Interviewer: An arginine on a loop of the target, UPF0235 protein H0W35_04040 from an Actinomycetes bacterium, meets both acidic and aromatic side chains of our 64-residue minibinder.

The target reads: MEGPSTRLRLRVSPGAPRSEIVGSHGEAWKVRVAAAPESGKANRAVADLLAATFEIPRARITIVNGKTSRDKTVVVEGLTSEVAGERLSVPAGAR

The starting binder reads: QELWNIDFTDPDYSIIELVEIYYNFRNNGYDSYKEMVKDAIKEKLEKSGGKLYSKGDDIVVYLP

In silico complex, binder last:
């Protein structure tokens, strides 16, 4: 495995009217997704939100733990933890 | 499709957030999830001294 990667912990709120990064929540990032809490739909919405936020292909984003849980661990390839933190901290309107 | 193990009474849900989720589920025909969220709103309000009223699928929340 080559190149930078980062690991993110997420706390996900499914069923929201829009998908958005809310902010940090303890050691995790709180996100909302506009999808029902059903296996493939909400997880795809999480990956889509992160891909748009980081401006990378969805294929670089893997949910490695918590596929049926609000508490998820995600690996992002091609991004350092510093850049990921910067992107997640930007207000939605500035992206 | 497998369902998430989800608990809408989790403390990190606010009442306002749950009301938005309730109406999103109502508007999209997720009646079971809608009722789960309504029950969670009622439980959280009861713990804080508030009240929930319903008229059909519309809800009104009285905050303490």
């Amino acid at each position: 495995m080559e190149g930078p990667s980062t690991r993110l912990r997420l706390r996900v709120s499914p069923g929201a009217p829009r998908s958005e990064i809310v902010g940090s929540h303890g050691e995790a990032w709180k996100v909302r997704v506009a999808a029902a809490p059903e296996s493939g739909k909400a997880n795809r919405a999480v990956a889509d939100l992160l891909a748009a936020t980081f401006e990378i292909p969805r294929a670089r984003i893997t949910i490695v733990n918590g596929k049926t849980s609000r508490d998820k661990t995600v690996v992002v390839e091609g991004l350092t933890s510093e850049v990921a933190g910067e992107r997640l901290s930007v207000p939605a309107g500035a992206r | 499709q497998e369902l998430w193990n989800i608990d809408f009474t989790d403390p990190d849900y606010s009442i306002i957030e749950l009301v938005e989720i309730y109406y999103n589920f109502r508007n999209n025909g997720y009646d079971s999830y809608k009722e789960m969220v309504k029950d969670a709103i009622k439980e959280k309000l009861e713990k804080s001294g508030g009240k929930l009223y319903s008229k059909g699928d519309d809800i009104v929340v009285y905050l303490p």

What kind of evidence do we have?

Designer: The structures are computer models, and every effect on binding is predicted from them, not measured.

Interviewer: Each design modifies the best so far, the baseline. Do the binder substitutions F8Y, I21T and F25Y help or harm binding?

Designer: F8 has no stable contact, I21 touches target G15, and F25 covers target G15, A36 and P37. Together they help, by prediction, and become the baseline. Y8 grazes target P37, T21 keeps G15, and Y25 keeps G15 and P37. No substitution can be credited alone.

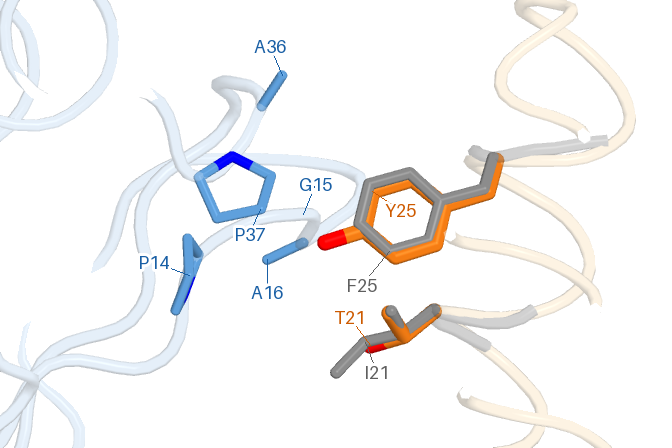
F25Y and I21T near target G15 and P37, with old side chains gray, new ones orange and target residues blue. These views use one predicted model apiece and draw its polar contacts as dashes; the text follows the consensus of the predictions, so the two can differ.

Interviewer: How do E17L and L52I change binding?

Designer: E17 hydrogen-bonds to target S13 and pairs with K30 and R32, while L52 has no lasting contact. Predicted binding erodes sharply, and no reliable pose emerges. Lost charge pairing or the strand change at 52 could be responsible.

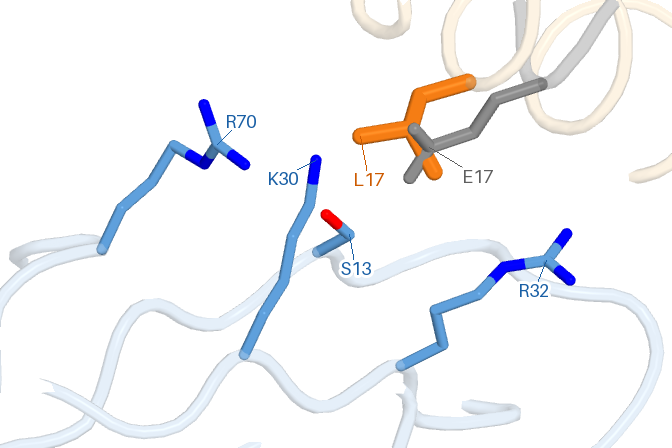
E17L overlaid on the earlier pose, near target S13, K30 and R32.

Interviewer: What does M36Q do to affinity?

Designer: M36, in the binder's second helix, makes no regular target contact. The substitution raises predicted affinity and is kept. Q36 makes none either, so contacts don't explain the gain.

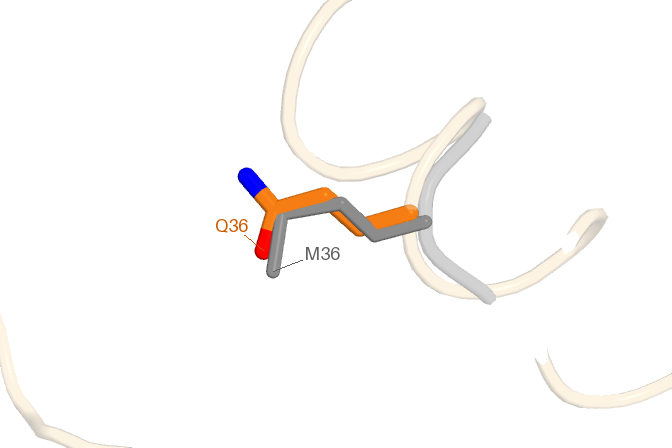
M36Q, with no target residue close enough to draw.

Interviewer: Does binding improve with D10E and E17D?

Designer: D10 forms salt bridges with target R11 and R70, and E17 reaches target S13 and K30. No, predicted binding declines. E10 keeps its bridges, but D17 only brushes target R32, perhaps being too short for the old partners.

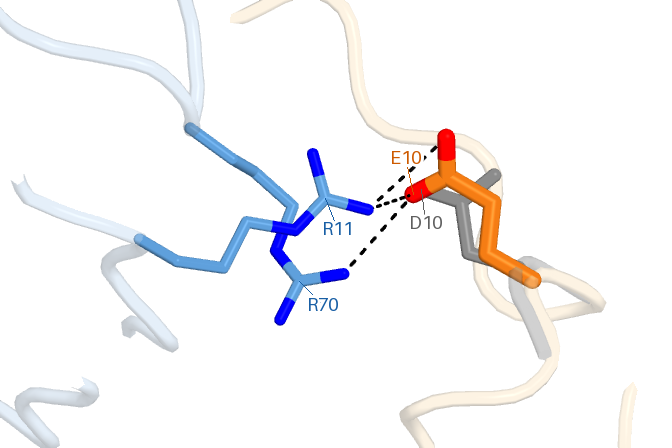
D10E beside target R11 and R70.

Interviewer: Would I16S with E17L compromise the binder's hold?

Designer: Both sit in the first helix, where I16 has no steady partner and E17 engages target S13 and K30. The hold is predicted to tighten, so both join the baseline. L17 rests against target A16 and R32, plausibly a good nonpolar fit, and binder Y13 gains a hydrogen bond to the target's P14 backbone. The earlier E17L setback may therefore reflect L52I or the different background.

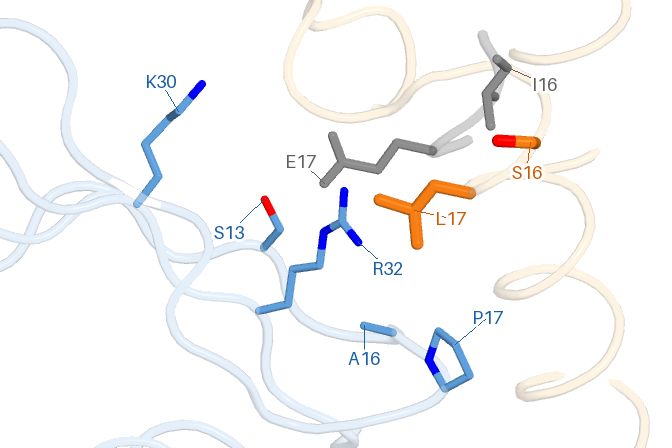
E17L and I16S, with target A16, K30 and R32.

Interviewer: Do E2R and Y13K help or harm?

Designer: E2's backbone bonds to target S39, and Y13 lies against target S13 and R70 while bonding to P14. They greatly harm predicted binding, leaving no dependable pose. Added positive charge probably suits this arginine-rich site poorly.

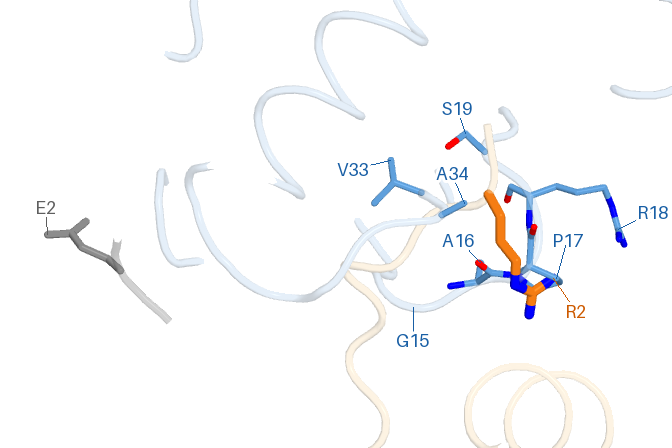
E2R superimposed on the earlier pose, with target A16, P17 and R18.

Interviewer: How do I6L, L17E and N24S affect binding?

Designer: I6 touches target P14, P37 and R70, L17 touches target A16 and R32, and N24 bonds to the target backbone at G15 and A16. Computed binding erodes badly. L6 keeps the same partners and E17 regains its polar ones, but S24 bonds only to G15. Losing both links to target A16 may contribute.

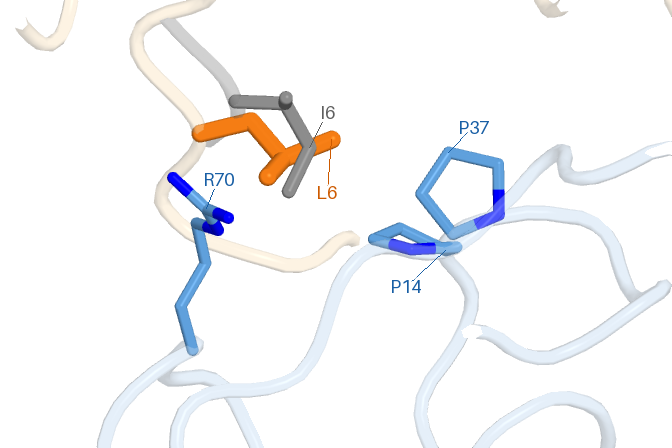
I6L among target P14, P37 and R70.

Interviewer: What does D12Y do to affinity?

Designer: D12, in the binder's opening loop, pairs with target R11, K30 and R70. Predicted affinity drops steeply, with no trustworthy pose. That basic cluster apparently needs a negative charge, which tyrosine lacks.

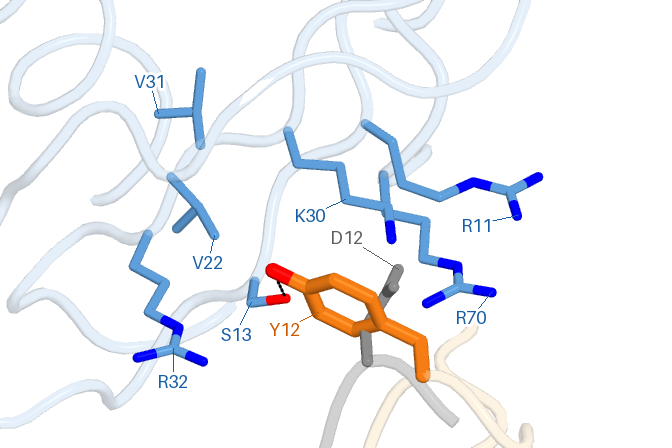
D12Y with target R11, K30 and R70.

Interviewer: Does a design with L17E, T21I and N24S improve on the baseline?

Designer: L17 and N24 have the contacts just described, and T21 touches target G15 and bonds to its backbone. No, modelled binding declines. E17 bonds to target S13, S24 bonds only to G15, and I21 touches G15 but has no hydroxyl to offer. Thinner hydrogen bonding to this target loop is a plausible cost.

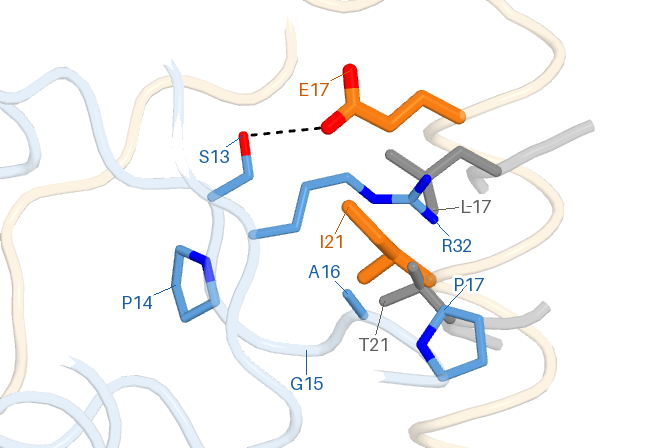
L17E and T21I near target S13, G15 and A16.

Interviewer: Would Y8F with L17E loosen the hold?

Designer: Y8 only skims target P37, while L17 leans on target A16 and R32. Yes, the predicted hold loosens greatly. F8 has no steady contact, E17 returns to target S13 and K30, and binder Y13 and T21 lose their bonds to the target backbone. Every return to glutamate so far fares worse, which suggests leucine fits better, though none isolates it.

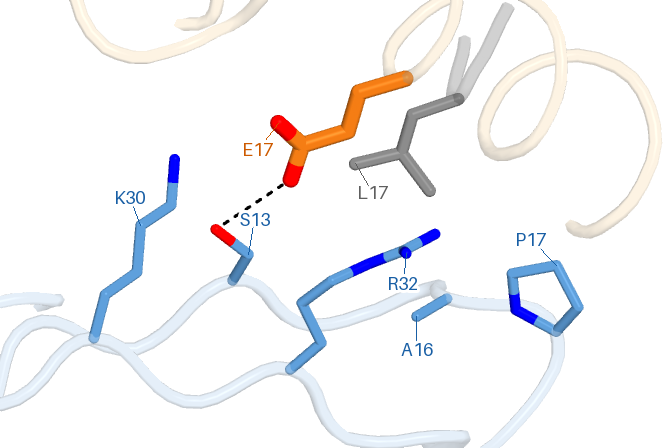
L17E beside target S13, A16, K30 and R32.

Interviewer: Are D10W, Y13P and T21N helpful or harmful?

Designer: D10 pairs with target R11 and R70, Y13 meets target S13, P14 and R70, and T21 holds target G15. They are predicted to be very harmful, and the pose is uncertain. Charge loss or a proline-distorted loop could explain it.

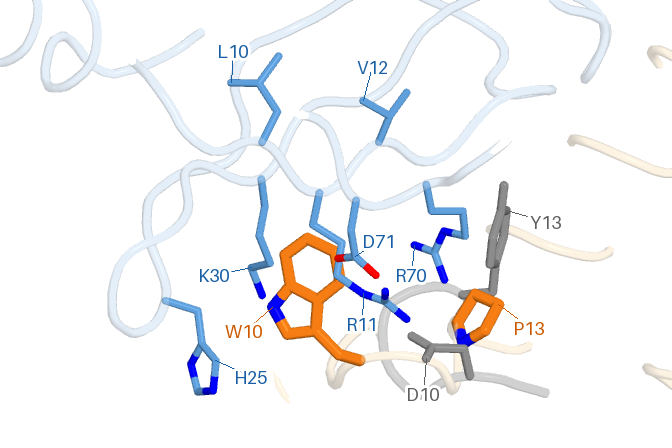
D10W and Y13P placed on the earlier pose, near target R11, K30 and R70.

Interviewer: How do L3E and D12P change binding?

Designer: L3 rests on target E38, and D12 bridges the basic cluster. Expected binding erodes severely. E3 puts a negative charge beside target E38, while P12 touches target K30 without any salt bridge. Both look electrostatically unfavorable.

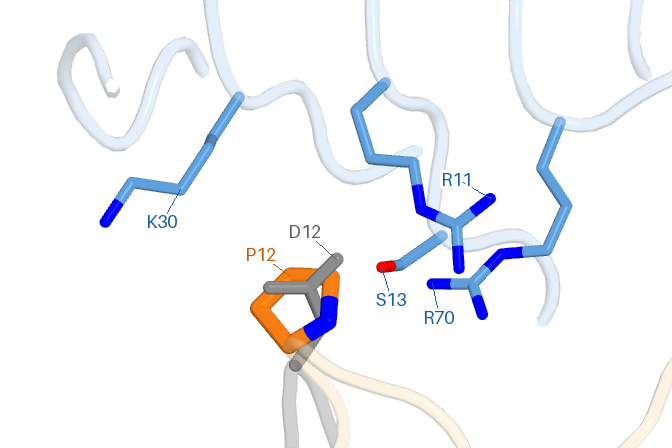
D12P near target R11, K30 and R70.

Interviewer: What do Q1Y, D10L and Y25K do to affinity?

Designer: Q1 grazes target E38 and K41, D10 pairs with target R11 and R70, and Y25 covers target G15 and P37. They reduce predicted affinity drastically, with no convincing pose. Losing the acid and the ring at 25 probably matters more than changing the terminus.

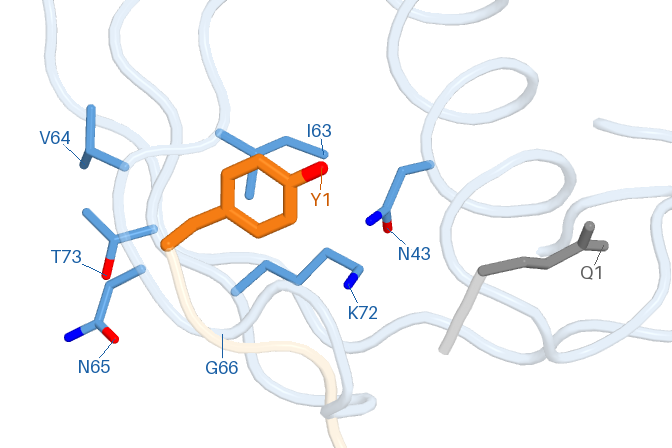
Q1Y overlaid on the earlier pose, with target N43, N65 and K72.

Interviewer: Does binding improve with E2D and Y25H?

Designer: E2 contacts target S39 and T68, and Y25 lies over target G15 and P37. No, computed binding declines a great deal. D2 preserves its contacts, but H25 scarcely reaches its partners, and binder D10 and D12 lose some charge pairing. The smaller ring is the likelier cause.

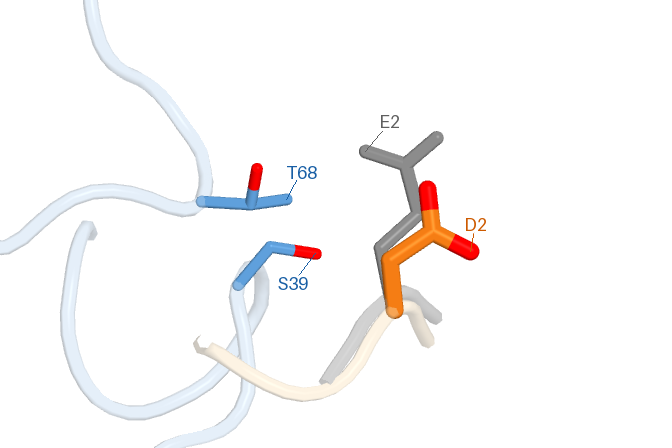
E2D beside target S39 and T68.

Interviewer: Would Y13F compromise the hold?

Designer: Y13 sits against target S13 and R70 and bonds to the P14 backbone. Yes, severely, according to the prediction. F13 keeps the packing but loses that bond, and the salt bridges from D10 to target R70 and from D12 to target K30 disappear. The hydroxyl may help position the whole binder loop.

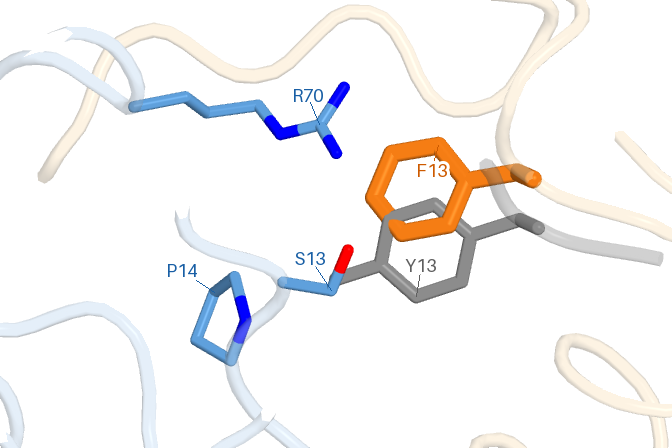
Y13F with target S13, P14 and R70.

Interviewer: Do L17W and E20R help or harm?

Designer: L17 touches target A16 and R32, and E20 touches target P17. They do great harm to predicted binding, and no pose is credible. Tryptophan may be too bulky, or the new arginine may repel the target's own.

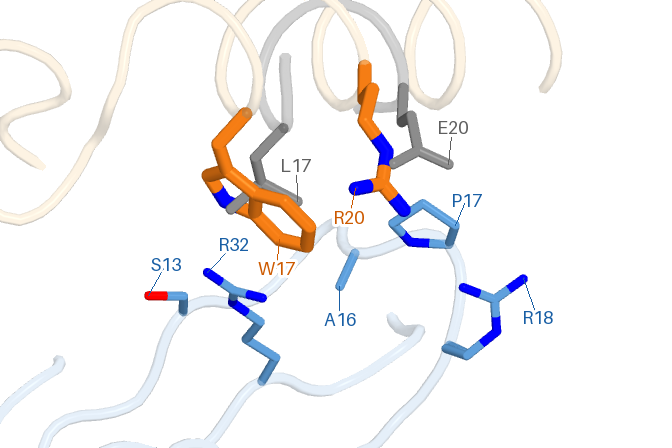
L17W and E20R superimposed on the earlier pose, near target A16, P17, R18 and R32.

Interviewer: How does W4S change binding?

Designer: W4 nestles among target V12, P14, P37, E38, A42, T68, S69, R70 and K72, with hydrogen bonds to P37, S39 and K67. Modelled binding erodes dramatically. S4 merely brushes target P37, binder L3 picks up some of the vacated contacts, and binder E2 loses its grip. Serine seems far too small for this pocket.

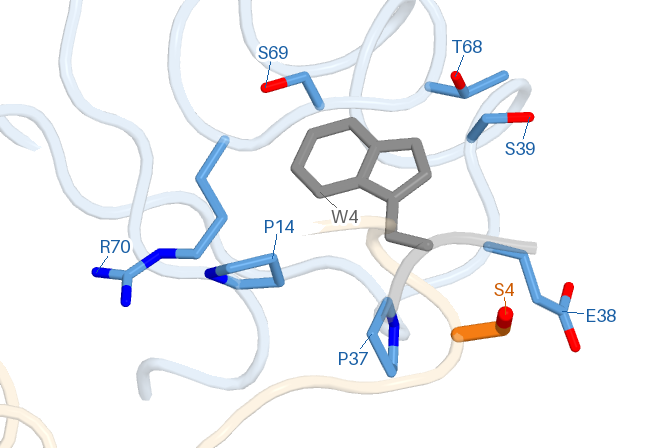
W4S among target P14, P37, T68 and R70.

Interviewer: What does Y33M do to affinity?

Designer: Y33, in the second helix, lies against target P37 and E38 and hydrogen-bonds to the latter. The substitution reduces predicted affinity. M33 keeps only P37, so losing the link to target E38 is the likely cost.

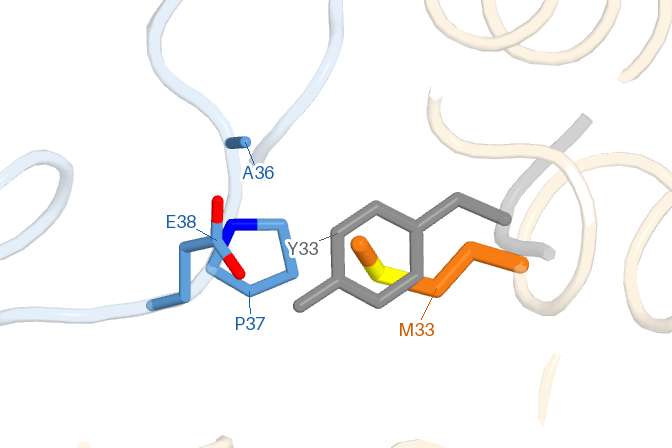
Y33M near target A36, P37 and E38.

Interviewer: Which design comes out best overall?

Designer: The one carrying F8Y, I16S, E17L, I21T, F25Y and M36Q, which is predicted to bind far better than the start and has a confidently modelled interface.

Its sequence is: QELWNIDYTDPDYSISLLVETYYNYRNNGYDSYKEQVKDAIKEKLEKSGGKLYSKGDDIVVYLP

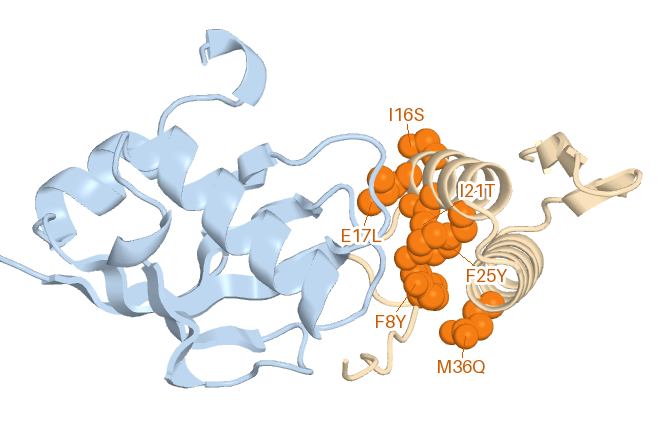
The final complex, with the target pale blue, the binder pale orange and side chains that differ from the start as orange spheres.

Interviewer: What does this target want from a binder?

Designer: The predictions favor a binder loop with tryptophan at 4 to fill the pocket, acids at 10 and 12 facing the target's R11, K30 and R70 cluster, and tyrosine at 13 bonding to the target's P14 backbone. Tyrosine at 33 suits target P37 and E38.

Less firmly, since these positions only change in combination, they favor leucine at 17, threonine at 21 and asparagine at 24 along target G15 and A16, with tyrosine at 25 over target P37. They argue against adding positive charge near the target's arginines, placing an acid beside its E38, shrinking the contacting aromatics, or removing hydroxyls that bond across the interface.